# Binder design against a nuclear transport factor 2 family protein

The target was a nuclear transport factor 2 family protein from a Chloroflexota bacterium.

Target sequence: MSVDDRLAILDRIARYSYAWDGRDSDAYAALFTEDGVFEVYTGGDEPVIHNEGRAAIHAWARSIHTGEDPGLRRHPPGEQTRHNQSGTIFDELGGDHARTRSMLLSARQGPDDAIPVPSTTGVYSDEWRRTPEGWRIARRTLRMDIPRAR

Starting minibinder sequence: GNAVLDFLRQVALSFRDPIAERMIRLYIDFLREKERENGGEKVPHRAVRRLYRDFVEAMRERFRDLSEEERERRLRALERVVLRQIDNLENV

A model of the two together, with the target as the first chain:
């Protein structure tokens, strides 16, 4: 297990947030393997979001970044998001694969917000693969925190 | 089942106002009816936002016994909570 591999993966984790928050859908999708998976769970056995393949991940990100899908909430041109990831641990690190967990606290601030507004908390569980171009995300699963009964 | 509807059901548990809680449960039922009308195709999270307007129209008649102020206040509060949670699914 290499310190350089850990640093490369940590850099990629940070690049996820900069790519999404900078509305760079191309850079965002490129963080995944060609057969990569992005999915979100909210407490059940089925995901509420499931994108299979880099092409699907790209299309989904682009639709949110640009607002081109008439069924989605259009992101206001002045809205800024921040995906703050922290507390990354390596559950597994081999020569060509890894598994990590990272906490998420995301926020947004639109033109009408005097201060940033918290959005989502949860835990990313990531599967990584070393490719000829470097480390890439093979699967990113967000388990999103949800309201609990009192 | 539909994970999006399960998510909205969990959101409903956070309400303290019995009338607002009933409204969100009726919204979930409304979305299930839309699934049935579309041959059982599951309603994706993105459709929740589009269908909310039709739901509001249906709820005005259903809750005509409330004053307009009481009904609209609760429908606006429901809108803010439900649509905020759907927006949060897009900030991931």
């Amino acid at each position: 297990m290499s310190v350089d591999d850990r640093l490369a993966i940590l850099d990629r984790i940070a690049r996820y947030s900069y790519a999404w928050d900078g509305r760079d859908s191309d850079a965002y999708a490129a963080l995944f393997t060609e057969d990569g998976v992005f999915e979100v769970y909210t407490g059940g056995d089925e995901p509420v979001i499931h994108n299979e393949g880099r092409a699907a991940i790209h299309a989904w990100a682009r639709s949110i970044h640009t607002g081109e899908d008439p069924g989605l909430r259009r992101h206001p041109p002045g809205e800024q998001t921040r995906h703050n990831q922290s507390g990354t641990i390596f559950d597994e690190l081999g020569g060509d694969h890894a598994r990590t967990r990272s906490m998420l606290l995301s926020a947004r601030q639109g033109p009408d917000d005097a201060i940033p507004v918290p959005s989502t908390t949860g835990v990313y569980s990531d599967e990584w693969r070393r490719t000829p171009e470097g480390w890439r995300i093979a699967r990113r699963t967000l388990r999103m925190d949800i309201p609990r009964a009192r | 089942g539909n994970a999006v509807l399960d998510f909205l059901r969990q959101v409903a548990l956070s309400f303290r106002d019995p009338i607002a809680e009933r409204m969100i449960r009726l919204y979930i039922d409304f979305l299930r009816e839309k699934e049935r009308e579309n041959g059982g195709e599951k309603v994706p999270h993105r459709a929740v936002r589009r269908l909310y307007r039709d739901f509001v129209e249906a709820m005005r008649e259903r809750f005509r016994d409330l004053s307009e102020e009481e009904r609209e206040r609760r429908l606006r509060a429901l809108e803010r909570v439900v649509l905020r949670q759907i927006d949060n699914l897009e900030n991931v």

Every structure and binding outcome here is a computed prediction, not a measurement.

## Step 1: A3H and V4L

Both swaps sat in binder helix 1, where A3 touched target E46 and V48, and V4 also touched V48. For the binder carrying them, predicted association was strongly disfavored relative to the start, which remained the incumbent. No reliable bound arrangement emerged. Larger side chains may have crowded this patch, though neither swap was tested alone.

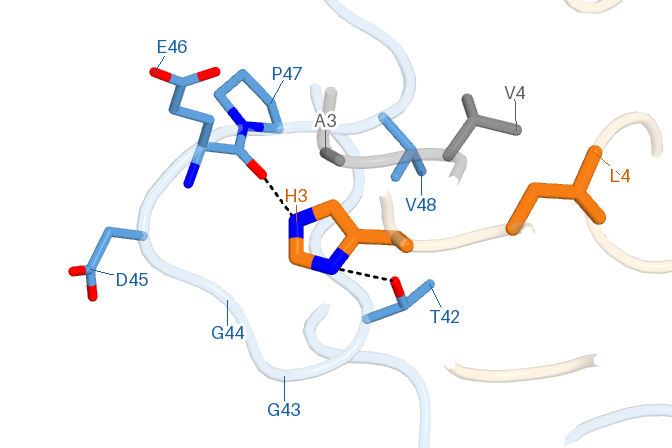
A3H and V4L near target T42 through V48, with old side chains gray, new ones orange and target residues blue. Only one of the repeated predictions is pictured each time, with dashes for its possible hydrogen bonds; the text goes by what most predictions agree on, which may be fewer bonds.

## Step 2: V11E and R16E

Binder V11, in helix 1, had no lasting target contact, while loop residue R16 lay near the similarly charged target R150. This variant was predicted to bind far worse and was dropped. Its placement was uncertain, leaving no evidence of an attraction to R150 and no way to separate the swaps.

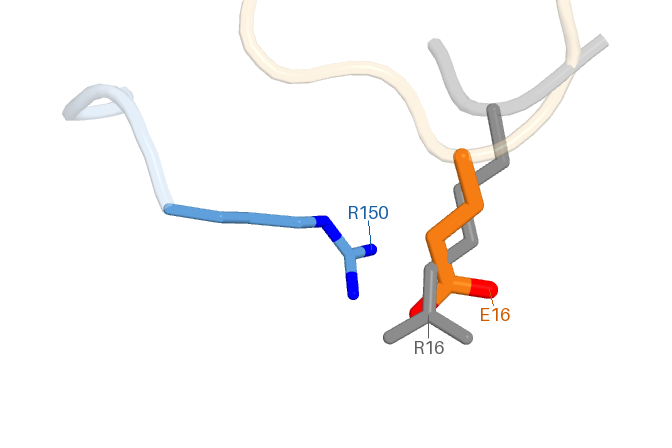
R16E beside target R150, with the variant overlaid on the earlier design's pose.

## Step 3: E90I

Binder E90, in helix 4, rested against target I64 and L72. E90I probably impaired binding, according to the prediction, and the incumbent stayed. The variant could not be placed reliably. Despite its hydrophobic neighbors, the position may need glutamate's charge or flexibility.

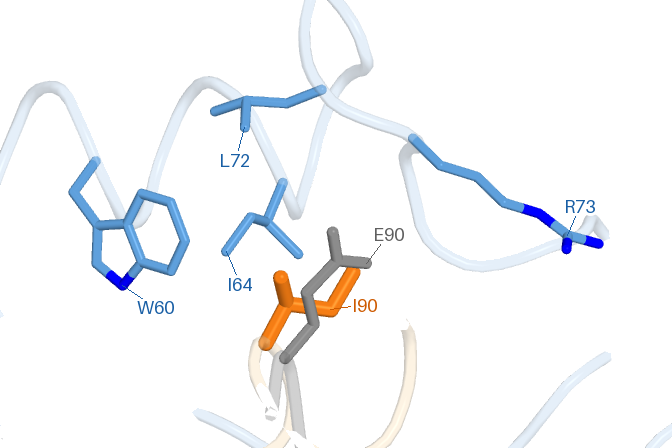
E90I among target W60, I64, L72 and R73.

## Step 4: E79R and V82L

Neither E79 nor V82, in binder helix 4, consistently touched the target. Following these swaps, the modelled complex was more stable, and the variant became the incumbent. The new residues also lacked steady contacts. Elsewhere, binder S14 met target P147, and binder E90 left target I64. The contacts did not explain the gain, although leucine generally suits a helix better than valine.

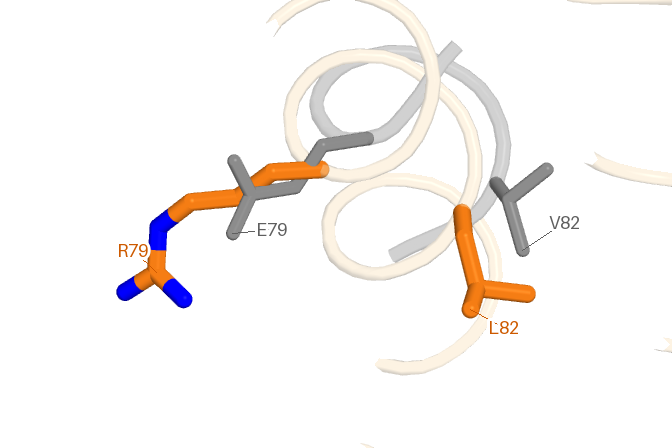
E79R and V82L, with no target residue close enough to draw.

## Step 5: V92N

The binder's last residue, V92, nestled against target F38, V40 and L142, and its backbone hydrogen-bonded to target Y16, H83 and Y124. Predicted binding after V92N was about the same, so the incumbent stayed.

Asparagine kept only the contacts with target Y16, Y124 and L142. Binder R46 reached target W60, and binder R49 and Y52 engaged target L72, perhaps offsetting losses here and at binder V4, N88 and L89.

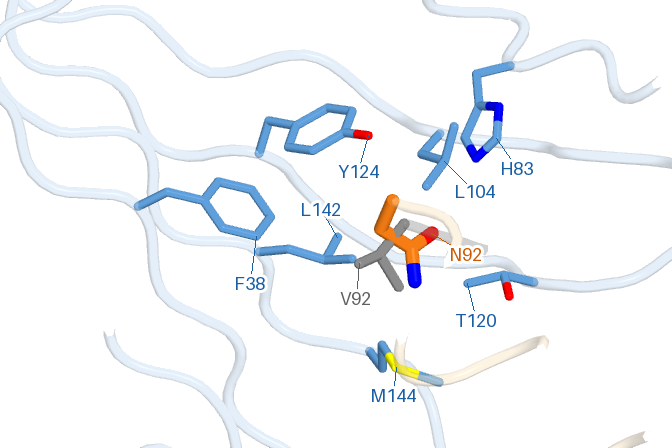
V92N among target F38, H83, Y124 and L142.

## Step 6: R16W and H45F

Binder R16 lay against target R150, and binder H45, in helix 3, touched target I49 and L72. Predicted affinity was diminished versus the incumbent, and the pair was set aside.

Binder W16 held no steady contact, while F45 met target V48, I49 and W60. Binder N91 lost hydrogen bonds to target H83 and S106, and binder F7 left target M144. Those losses may have outweighed the new hydrophobic contacts, with either swap responsible.

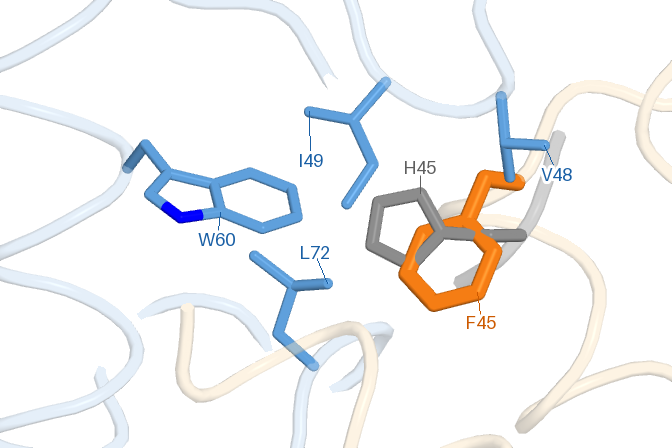
H45F beside target V48, I49, W60 and L72.

## Step 7: E90F

In the incumbent, E90 touched target L72 and hydrogen-bonded to the backbone of target R73. For the binder carrying E90F, computed association was strongly disfavored, and glutamate stayed.

The ring reached target I64 but could not replace the hydrogen bond. Binder L89 left target V48, and binder N91 lost its bonds to target H83 and S106, suggesting that the swap disturbed the binder's tail.

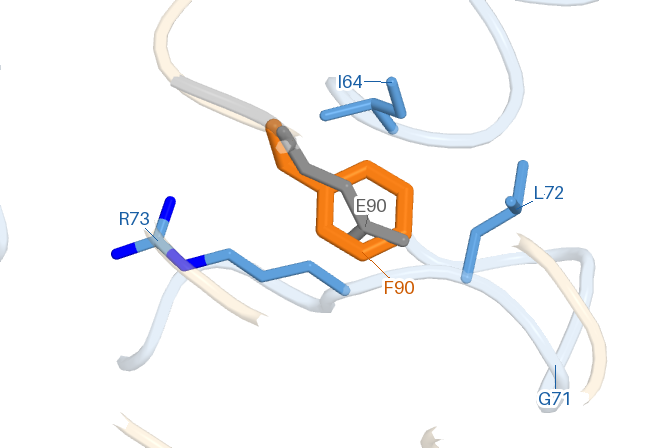
E90F near target I64, G71, L72 and R73.

## Step 8: L51Y and R53E

L51 and R53, in binder helix 3, had no persistent target contacts. The double variant was predicted to bind better and became the incumbent. Neither replacement engaged the target, although binder L89 gained contact with target I49. An indirect effect on the binder's fold or charge was plausible, but neither swap could be credited alone.

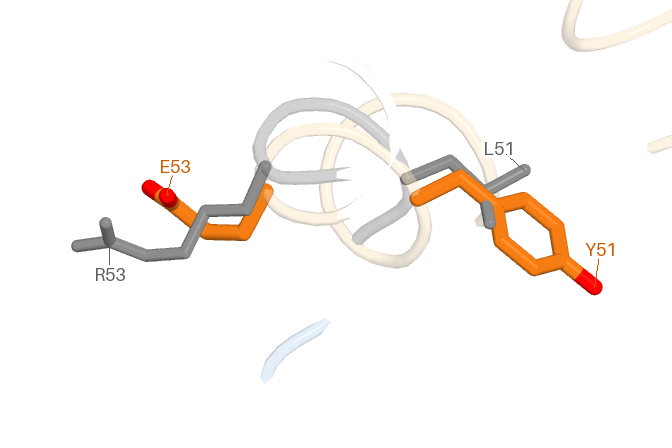
L51Y and R53E, with no target residue near enough to show.

## Step 9: N91L

Binder N91, in the tail, hydrogen-bonded to target H83 and S119 through its side chain, and to H83 and S106 through its backbone. N91L probably impaired binding, as modelled, and was not kept.

Leucine touched target T81, R108 and S119, with backbone bonds to target S106 and T120. This polar site apparently valued asparagine's hydrogen-bonding amide over added hydrophobic contact.

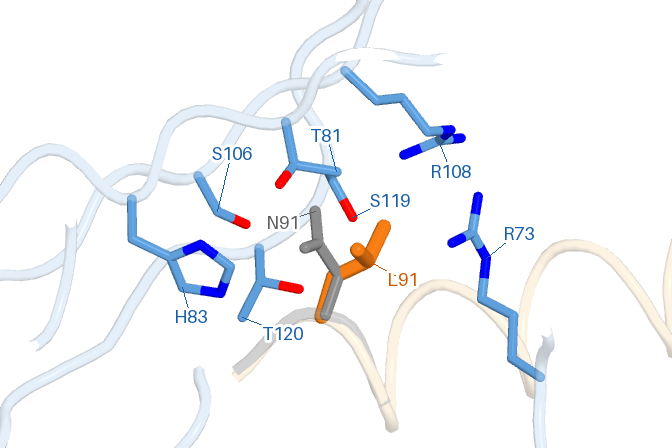
N91L among target T81, H83, S106, R108, S119 and T120.

## Step 10: L13D and N88H

Binder L13, in helix 1, had no regular target contact. Binder N88, in helix 4, hydrogen-bonded to target R108, S119 and T120. Following both swaps, the predicted complex was less stable, and the incumbent stayed.

Histidine still touched S119 and kept the backbone bond to T120, but the side-chain bonds vanished. That was a likely cost, though binder D13 could have contributed without touching the target.

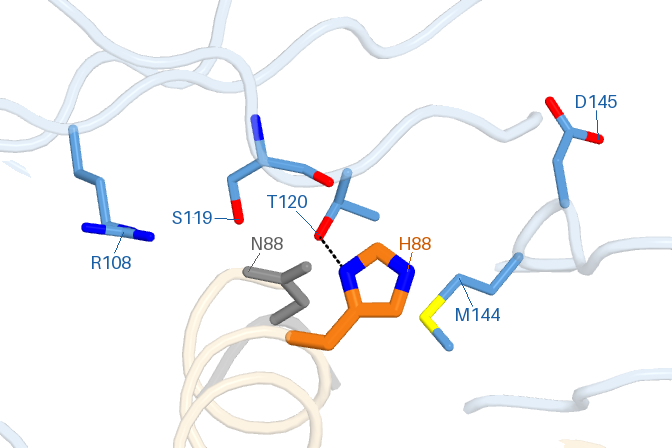
N88H near target R108, S119, T120 and M144.

## Step 11: F7W and R16K

Binder F7, in helix 1, touched target T42 and M144, and binder R16 sat near target R150. Computed binding after these swaps was about the same, and neither was adopted. Tryptophan kept only the T42 contact, and lysine remained near R150. Preserving an aromatic ring and a positive charge may have made the pair tolerable.

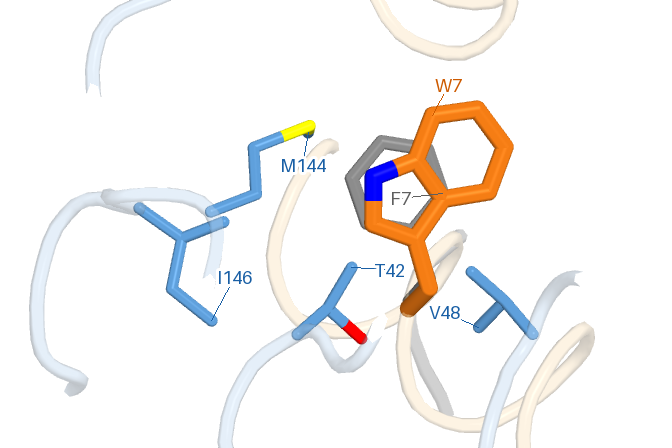
F7W beside target T42, V48, M144 and I146.

## Step 12: F7I and E90R

Binder F7 rested on target T42 and M144, while binder E90 touched target L72 and R73 and bonded to the latter's backbone. Predicted affinity was greatly diminished versus the incumbent, which stayed.

No dependable pose was found. Placing a positive charge beside target R73 may have hurt, consistent with the other replacements of E90, but so may removing the ring of F7.

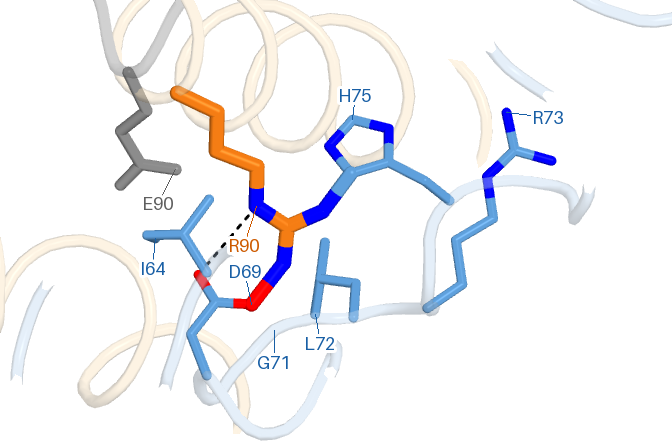
E90R near target I64, D69, L72 and R73.

## Step 13: R46L

Binder R46, in helix 3, formed a salt bridge with target D69 and touched target G71 and L72. For the binder carrying R46L, predicted association was strongly favored, making it the incumbent.

Leucine only grazed target W60, S63, I64 and D69. However, binder R49 took over the D69 salt bridge and formed a backbone hydrogen bond with target L72, while binder H45 bonded to target W60. Removing the long arginine probably let its neighbors settle better against the target.

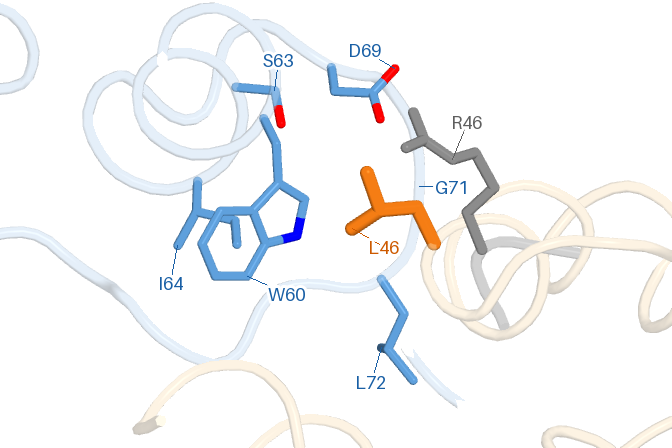
R46L among target W60, S63, I64, D69, G71 and L72.

## Step 14: V11I

Binder V11, in helix 1, still had no sustained target contact. The V11I variant was predicted to bind far worse and was dropped.

Isoleucine reached target P147, and binder N88 regained bonds to target R108 and S119. However, binder R49 lost its bridge to target D69, and binder R79 and L82 left target L72. The extra bulk may have shifted the binder against that loop.

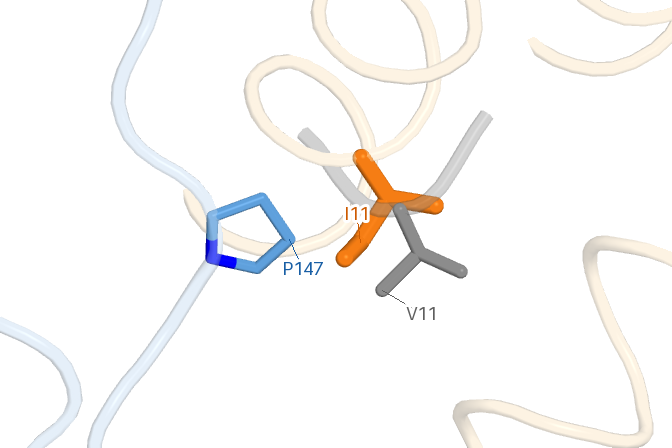
V11I beside target P147.

## Step 15: R16M

Binder loop residue R16 lay against target R150 despite their shared charge. R16M probably impaired binding in the prediction, so arginine stayed.

Methionine still touched R150, but binder D87 and N88 each lost an interaction with target S119. The local contacts did not explain the result. A positive charge here may help indirectly, which would fit the earlier variants at this position.

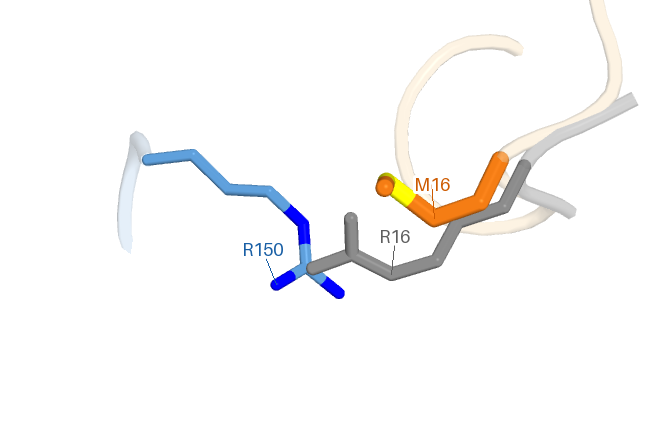
R16M beside target R150.

## The design carrying R46L, L51Y, R53E, E79R and V82L

The best design combined the swaps from steps 4, 8 and 13. It was predicted to bind far better than the start, with a confidently modelled interface.

Final sequence: GNAVLDFLRQVALSFRDPIAERMIRLYIDFLREKERENGGEKVPHLAVRRYYEDFVEAMRERFRDLSEEERERRLRALRRVLLRQIDNLENV

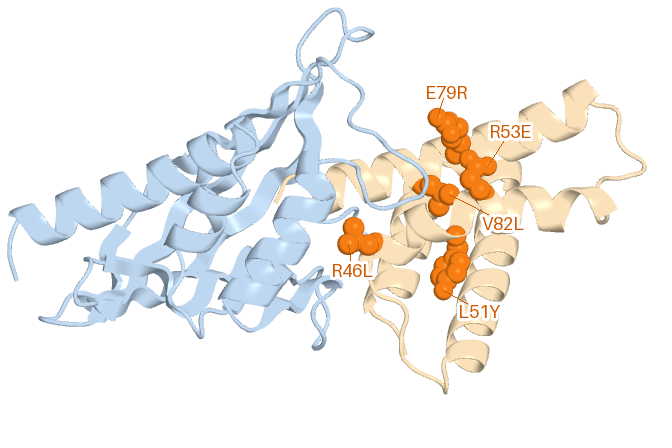
The final complex, with the target pale blue, the binder pale orange and side chains that differ from the start as orange spheres.

The predictions favored a binder tail with asparagines at 88 and 91, hydrogen-bonding around target H83, S106, S119 and T120, and glutamate at 90. Binder L89 and V92 supplied hydrophobic contact with the target's strands, although asparagine was tolerated at 92.

In helix 1, they favored small residues at 3 and 4, an aromatic at 7 and valine at 11, followed by a positive residue at 16. Only the preferences at 11 and 16 had support from single swaps. Leucine was preferred to arginine at 46, with binder R49 and R50 pairing with target D69, and binder Y52, R79, L82, L83 and I86 gathering around target L72.

The predictions argued against hydrophobic replacements at 90 or 91, extra bulk at 11, and removing the charge at 16 merely because it faced another arginine.